# Tuning a minibinder against a DUF3145 family protein

The target is a DUF3145 family protein from Actinomycetes, or possibly one domain of it: MRAECNWSGEPGTGSTLVTALRAWPMLRFEVTEDPSPGIDGQRFCHVPGLGLWRACTGANGDIMVSEDQLRTLAANSRGHESFSHRVEQLLGAAWDDALEPFRRAGDGAPVTWLHRVG

The starting design is a 74-residue minibinder: SKSILVLLFSFVLGGRRIRVRLFFEVDEEEPEVVVEEEEEDEDDYTVTVKFGKNKGVLRITVSSDGPTVSLSPQ

Backbone model:
Amino acid sequence: MRAECNWSGEPGTGSTLVTALRAWPMLRFEVTEDPSPGIDGQRFCHVPGLGLWRACTGANGDIMVSEDQLRTLAANSRGHESFSHRVEQLLGAAWDDALEPFRRAGDGAPVTWLHRVG
Amino acid sequence: SKSILVLLFSFVLGGRRIRVRLFFEVDEEEPEVVVEEEEEDEDDYTVTVKFGKNKGVLRITVSSDGPTVSLSPQ
């Protein structure tokens, strides 16, 4: 069953929701906010022990990286392996690995919207 | 052995979709999902998830002001 809820809110509502959700450090979650004109999308992943990962996303869901992020990553790296690990961190690889079994368990699950009592 | 419970939520705000996935590890007991509707408005919901392992309560209230999430034993 699927229902939609509309409410008035500011751009970046996903960040507000994530701030509330991360108050539970044992909660595994993903939050995706689609992009809109002039406003990047966002993707958040939280895994106990790893913490919160966040990235801006483009229209097709690709992770966007700024020049400053790349320059900082390069400046802090000490060789090829260090650089590769920092790139994986930036792209959320550890979060993807940790969430993969949970994502697989959710494949094909019906979406539940917070509009209706069943 | 362990099972995995996945709760999927989607919200549309100002023409933008927000998708939420919550993942729980469940031992031998299935979580109890209680959906409560607030008296105030038709658009207000509270979803209560009760975990046998943690005995925690997750509440998500969706209103005209947006979602509100709280986590506590109740």

The binder's second strand pairs with the target's backbone from Arg28 to Asp34. On one side lies a target helix bearing Thr13, Leu17, Ala20 and Leu21, followed by Trp24 and Leu27. On the other lie the target's Leu99, Phe102 and Arg103, and its tail around Trp113.

All structures and binding effects here are predicted by computer, and none has been measured. Each mutant is compared with the parent, the best design so far. Changed residues belong to the binder, and the residues they touch belong to the target.

## Val12Ile/Arg16Gln/Val20Asn/Phe23Ser

Val12 grazes Trp7, Arg16 forms a salt bridge with Glu33, and Val20 meets Leu17 and Val31. Phe23 nestles among Arg28, Phe29, Glu30, Leu99, Phe102 and Arg103. What happens when all four change?

Predicted binding is greatly reduced, and the mutant cannot be placed reliably on the target. Removing a charge and two hydrophobic anchors probably strips away too much, though no single change can be blamed.

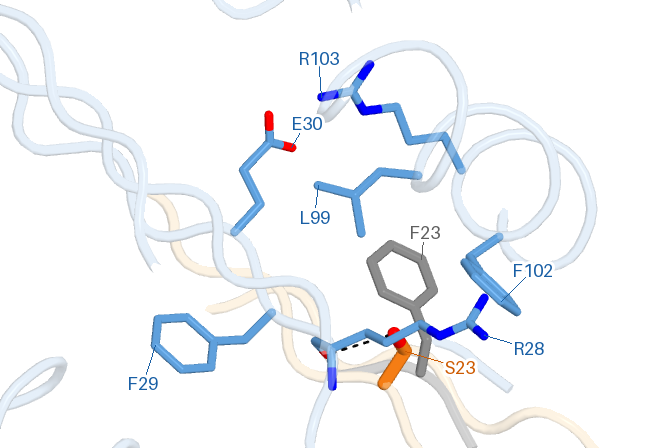
Phe23Ser beside target Phe29, Leu99, Phe102 and Arg103, with the old side chain gray, the new one orange and target residues blue. Only one of the repeated predictions is pictured each time, with dashes for its possible hydrogen bonds; some don't hold up in repeat predictions, and the text doesn't count them.

## Gly14Arg/Ile18Thr/Phe23Trp/Gly56Pro

Gly14 has no lasting contact, Ile18 rests on Thr13 and Glu33, Phe23 occupies its pocket by Phe102, and Gly56 brushes Trp24. How does this set fare?

Predicted binding is improved, making this the parent. Trp23 keeps the ring's contacts and adds a hydrogen bond to the Phe102 backbone, which phenylalanine's side chain cannot do. That may explain the gain, since Thr18 touches only lightly and Arg14 and Pro56 make no stable contact, but it is not tested alone.

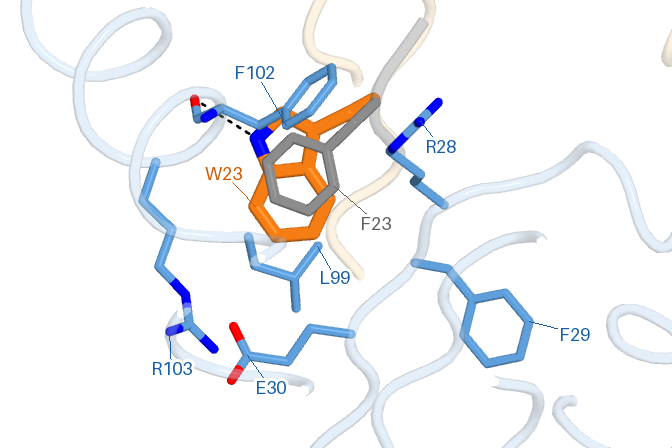
Phe23Trp with target Phe29, Leu99, Phe102 and Arg103.

## Phe24Leu/Glu25Tyr/Asp43Asn

Phe24 lies against Leu27, Glu25 lies against Phe102, and Asp43 has a backbone hydrogen bond with Arg116. What follows from changing them together?

Predicted binding is reduced. Leu24 and Tyr25 keep the same partners, but Asn43 only skims Trp7 and Ser8, and binder Arg21 loses its salt bridge to target Glu30. The missing polar links may account for the drop.

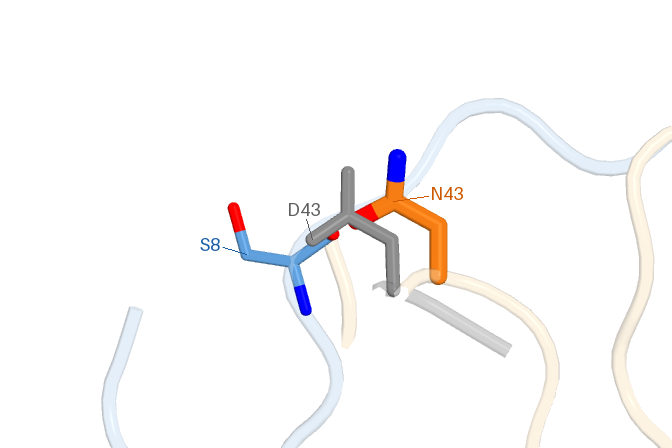
Asp43Asn near target Ser8, with the old binder laid onto the new pose.

## Val33Tyr

Val33, in a loop, just reaches Thr112. Does a large aromatic make a difference here?

Predicted binding is essentially unchanged, so the parent stays. Tyr33 finds no regular partner, and some binder contacts with target Leu114 and Arg116 vanish, suggesting that they contribute little.

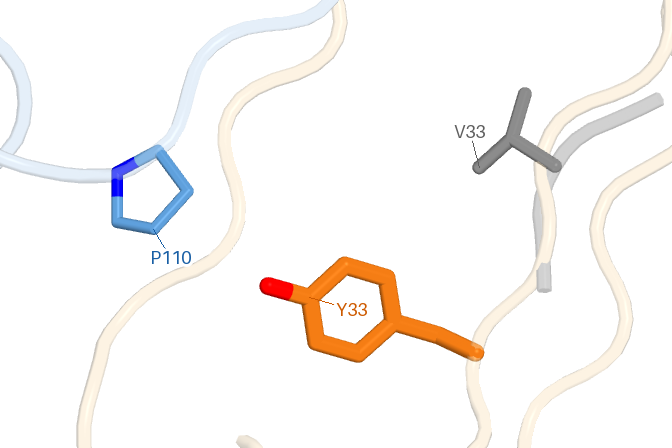
Val33Tyr near target Pro110, with the old binder laid onto the new pose.

## Arg17Lys/Leu22Glu/Val47Ile

Arg17 pairs with Asp34 through the backbone, Leu22 contacts Leu21 and Phe29, and Val47 contacts Leu114. How does the target take these replacements?

The result is reduced predicted binding. Lys17 keeps the pairing and Ile47 adds Cys5, while Glu22 exchanges both partners for Leu27. A carboxylate on this hydrophobic patch is the likeliest cost.

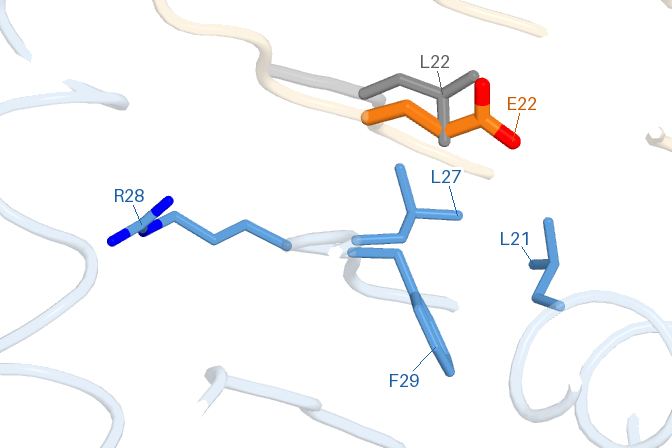
Leu22Glu with target Leu21, Leu27, Arg28 and Phe29.

## Gln74Asn

Gln74, the last residue, has no settled contact. Does shortening it matter?

Predicted binding is about the same, and the change is dropped. Asn74 is equally uninvolved with the target.

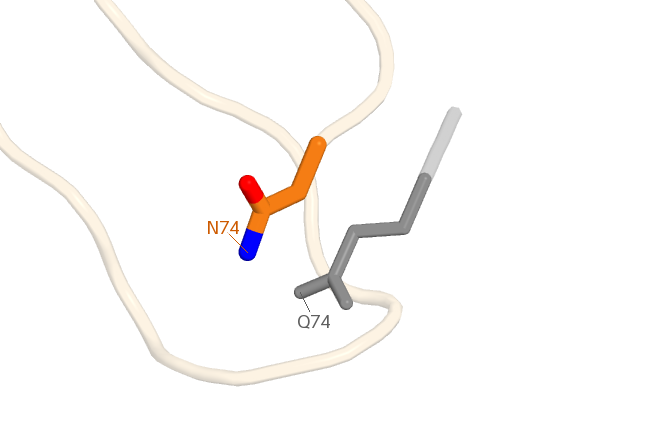
Gln74Asn, with no target residue close enough to draw.

## Leu7Val/Phe24Gln/Pro67Leu

Leu7 grazes Thr112, Phe24 leans on Leu27, and Pro67 sits against Thr13 and Leu17. Where does this combination lead?

It yields improved predicted binding and becomes the parent. Val7 still grazes Thr112, and Leu67 keeps only Thr13. The binder shifts, bringing its Gln24, Phe51 and Pro56 against target Trp24 and its Leu58 against target Leu21. Covering that hydrophobic surface plausibly outweighs the contacts lost at target Arg116.

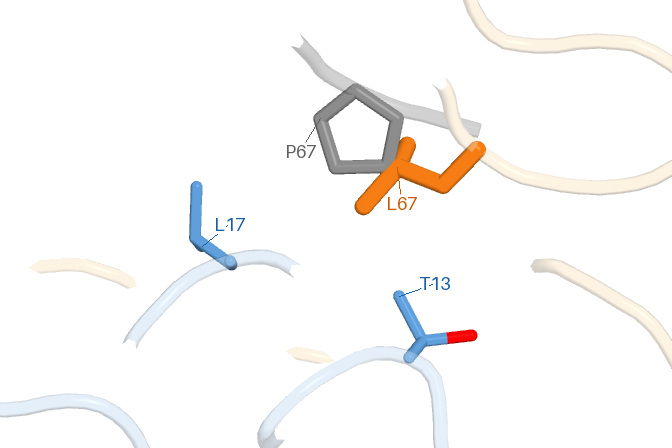
Pro67Leu with target Thr13 and Leu17.

## Leu13Phe/Tyr45Phe/Lys55Val

Leu13 brushes Thr13, Tyr45 rests on His115 and Val117, and Lys55 brushes Trp24. What does a more hydrophobic trio do?

Predicted binding is reduced. Val55 settles on Trp24, but Phe13 gains nothing, Phe45 leaves the tail, and binder Gln24 loses target Trp24. The added contact apparently fails to repay the losses.

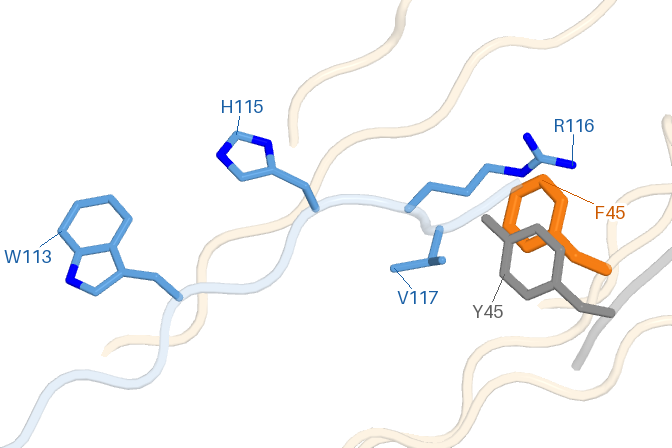
Tyr45Phe with target Trp113, His115, Arg116 and Val117.

## Leu5Thr/Val6Ala/Leu13Val

Leu5 has no persistent partner, Val6 skims Gly106, Ala109, Pro110 and Thr112, and Leu13 skims Thr13. What if all three shrink?

Predicted binding is improved, and all three carry forward. Thr5 stays free and Ala6 touches only lightly, but Val13 now sits firmly on Thr13. Binder Lys55 and Leu67 also gain target Trp24 and Leu17, respectively. Smaller side chains may let the binder settle closer to the helix.

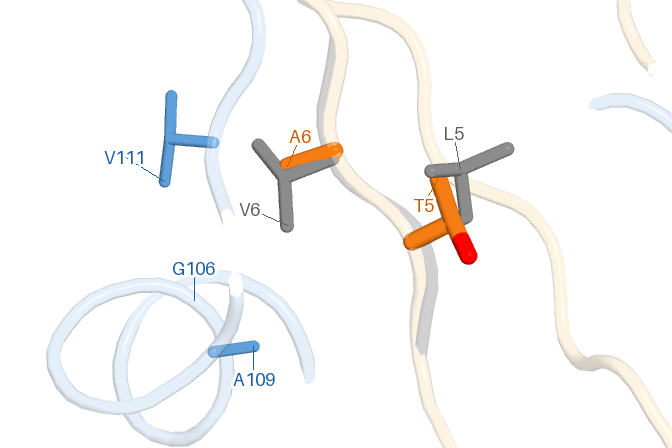
Val6Ala and Leu5Thr near target Gly106, Ala109 and Val111.

## Arg17Lys/Arg19Leu/Trp23Asp/Val47Ala

Arg17 and Arg19 pair with the target strand, and Arg19 also forms a salt bridge with Asp34. Trp23 fills the pocket by Phe102, and Val47 meets Leu114. How do these four changes play out?

Predicted binding is sharply reduced, with no trustworthy model of the complex. Trp23Asp is the main suspect, since a small charged group suits a largely hydrophobic pocket poorly. The earlier mutant carrying Ser23 also lacked a reliable fit, though both had other changes.

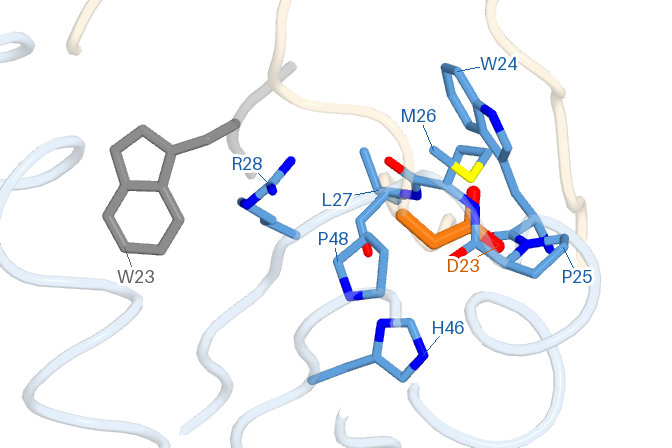
Trp23Asp, with the mutant laid onto the parent's pose, near target Trp24, Pro25, Met26, Leu27 and Arg28.

## Ile4Leu/Arg19Ala/Leu22Tyr

Ile4 contacts Phe102 and Ala105, Arg19 bridges to Asp34, and Leu22 contacts Leu21 and Leu27. What is the effect here?

Predicted binding is reduced by a wide margin. Leu4 keeps its partners, Ala19 loses the salt bridge, and Tyr22 trades Leu21 for Phe29. Binder Val20, Arg21 and Gln24 also lose contacts, so the bulky tyrosine may be unsettling the whole strand.

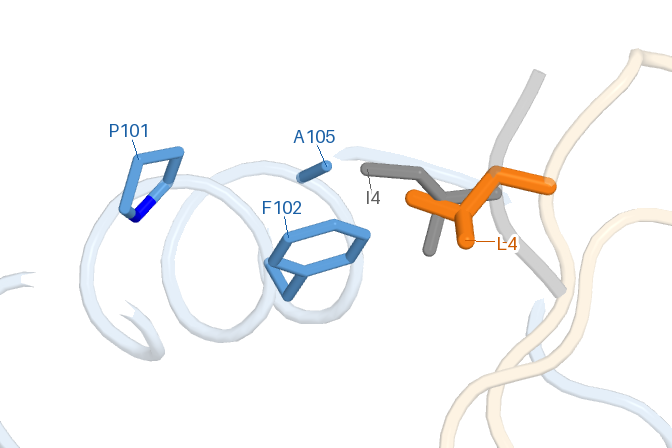
Ile4Leu with target Pro101, Phe102 and Ala105.

## Ser3Val

Ser3, early in the first strand, makes no regular contact. What does valine do in its place?

Predicted binding is improved, giving a new parent. The contacts do not explain it: Val3 remains off the target, and some links to the tail disappear. Valine's preference for strands might steady the binder's fold.

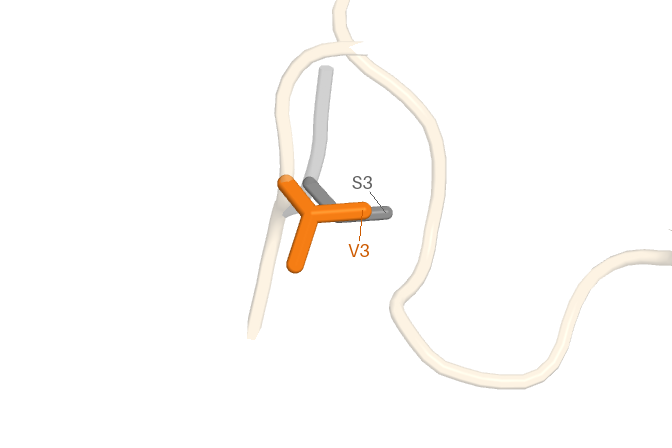
Ser3Val, with no target residue near enough to draw.

## Phe9Leu/Glu25Lys/Leu67Asn/Leu71Phe

Phe9 lies on Trp113 and pairs with its backbone. Glu25 touches Phe102, Leu67 touches Thr13, and Leu71 touches Ala23 and Trp24. How does the interface respond?

The mutant has greatly reduced predicted binding, and the binder shifts. Lys25 keeps Phe102, but Leu9 loses Trp113, Asn67 disengages, and Phe71 moves to Thr13, Thr16 and Leu17. The fit along both helix and tail seems disturbed.

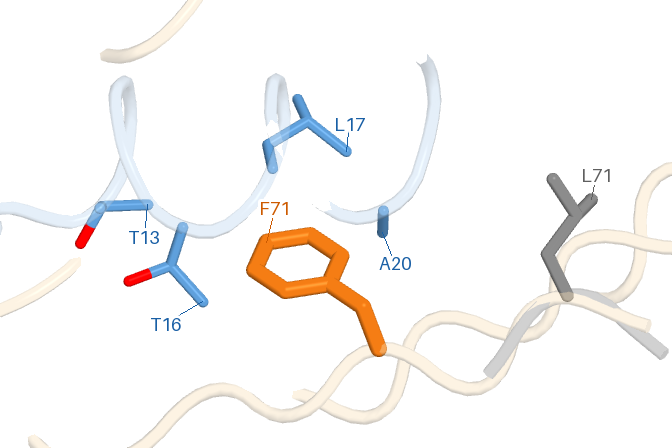
Leu71Phe near target Thr13, Thr16, Leu17 and Ala20, with the old binder laid onto the new pose.

## Arg19Gln

Arg19 pairs with the Thr32 backbone and forms a salt bridge with Asp34. How much does its charge matter?

Predicted binding is effectively unchanged, and the parent keeps arginine. Gln19 retains only the backbone bond. The salt bridge looks dispensable, so its loss alone is unlikely to explain the mutants carrying Leu19 or Ala19.

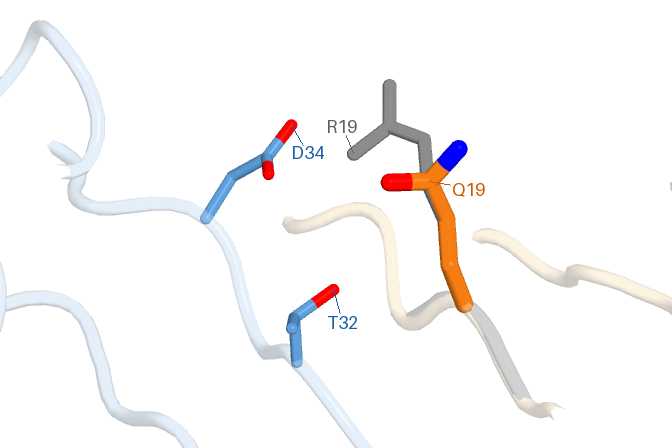
Arg19Gln with target Thr32 and Asp34.

## Leu71Phe

Leu71 rests on Ala23 and Trp24. What does phenylalanine do there by itself?

Predicted binding is reduced. Phe71 reaches Ala20, Leu21 and Trp24, but binder Gln24 loses target Trp24. The ring may crowd a surface that several binder residues share.

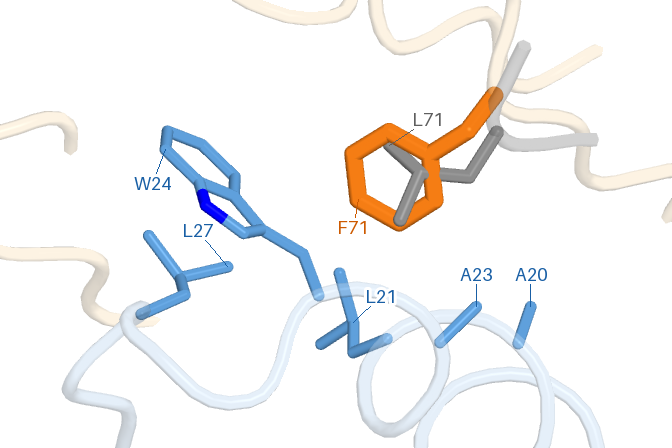
Leu71Phe with target Ala20, Leu21, Ala23, Trp24 and Leu27.

## Phe11Met/Glu37Arg/Phe51Lys

Phe11 covers Leu17, Glu37 lies against Trp113, and Phe51 covers Trp24. What comes of replacing them?

Predicted binding is heavily reduced, and the binder moves. Met11 only brushes Thr13 and Leu17, Arg37 turns to His115, and Lys51 lets go of the target. Losing two rings from hydrophobic partners is the probable cause.

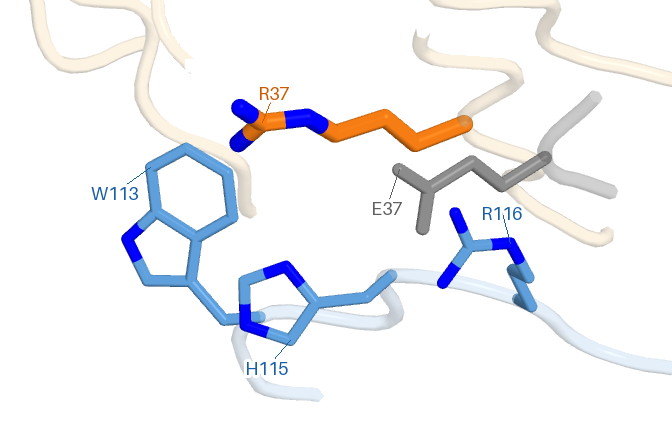
Glu37Arg with target Trp113, His115 and Arg116.

## Glu37Leu

Glu37 contacts Trp113 in the tail. Does a hydrophobic side chain alter things?

Predicted binding is much as before, so glutamate stays. Leu37 meets Leu114 instead, and binder Leu8 and Ser10 gain tail contacts. This position does not seem to need its charge.

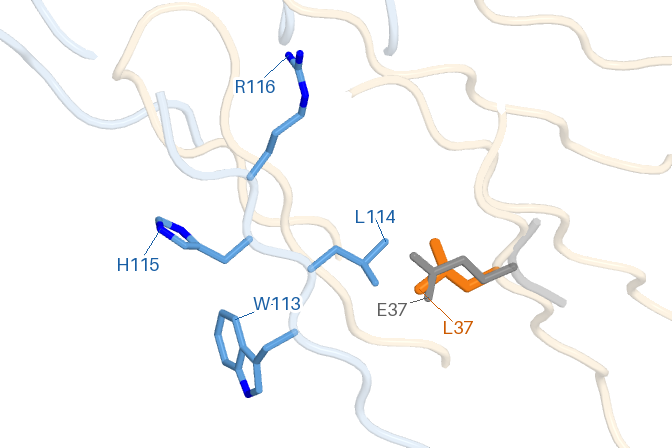
Glu37Leu with target Trp113, Leu114, His115 and Arg116.

## Val13Ile/Gln24Glu/Pro56Val

Val13 sits on Thr13, while Gln24 and Pro56 both touch target Trp24. How do these modest changes in size and charge turn out?

Predicted binding is strongly reduced. Val56 keeps Trp24, but Glu24 loses it, perhaps because a carboxylate prefers water to an indole face. Ile13 only skims Thr13, as leucine and phenylalanine did in recent designs.

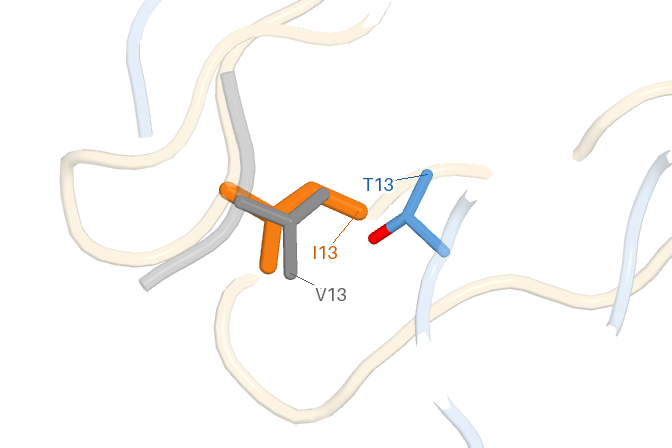
Val13Ile with target Thr13.

## What this target wants

The best design is the parent that emerged from Ser3Val: SKVITAVLFSFVVRGRRTRVRLWQEVDEEEPEVVVEEEEEDEDDYTVTVKFGKNKPVLRITVSSDGLTVSLSPQ

It carries Ser3Val, Leu5Thr, Val6Ala, Leu7Val, Leu13Val, Gly14Arg, Ile18Thr, Phe23Trp, Phe24Gln, Gly56Pro and Pro67Leu. Its interface is modelled with confidence, and its predicted binding is greatly improved over the start.

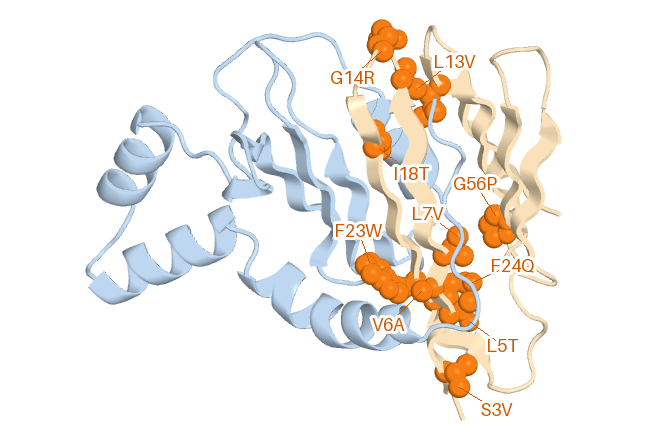
The final complex, with the target pale blue, the binder pale orange and side chains that differ from the start as orange spheres.

The predictions favor a binder strand that pairs with target Arg28 to Asp34 and sets a large aromatic, here Trp23, beside target Phe102. Binder Arg16 and Arg21 complement target Glu33 and Glu30, while the charge at binder position 19 appears optional.

Along the target helix, they favor hydrophobic side chains of the right size: binder Phe11 and Val20 on target Leu17, binder Leu22 on target Leu21, and a compact binder Val13 on target Thr13. Target Trp24 is best covered by the binder's Phe51, Pro56, Leu71 and neutral Gln24. Binder Phe9 holds target Trp113, but many other tail contacts come and go at little predicted cost.

The predictions disfavor small polar residues at binder position 23, charges at 22, 24 and 51, and extra bulk at 22 and 71. Of these warnings, only the one against Phe71 rests on an isolated change, and the others are inferred from combined mutants.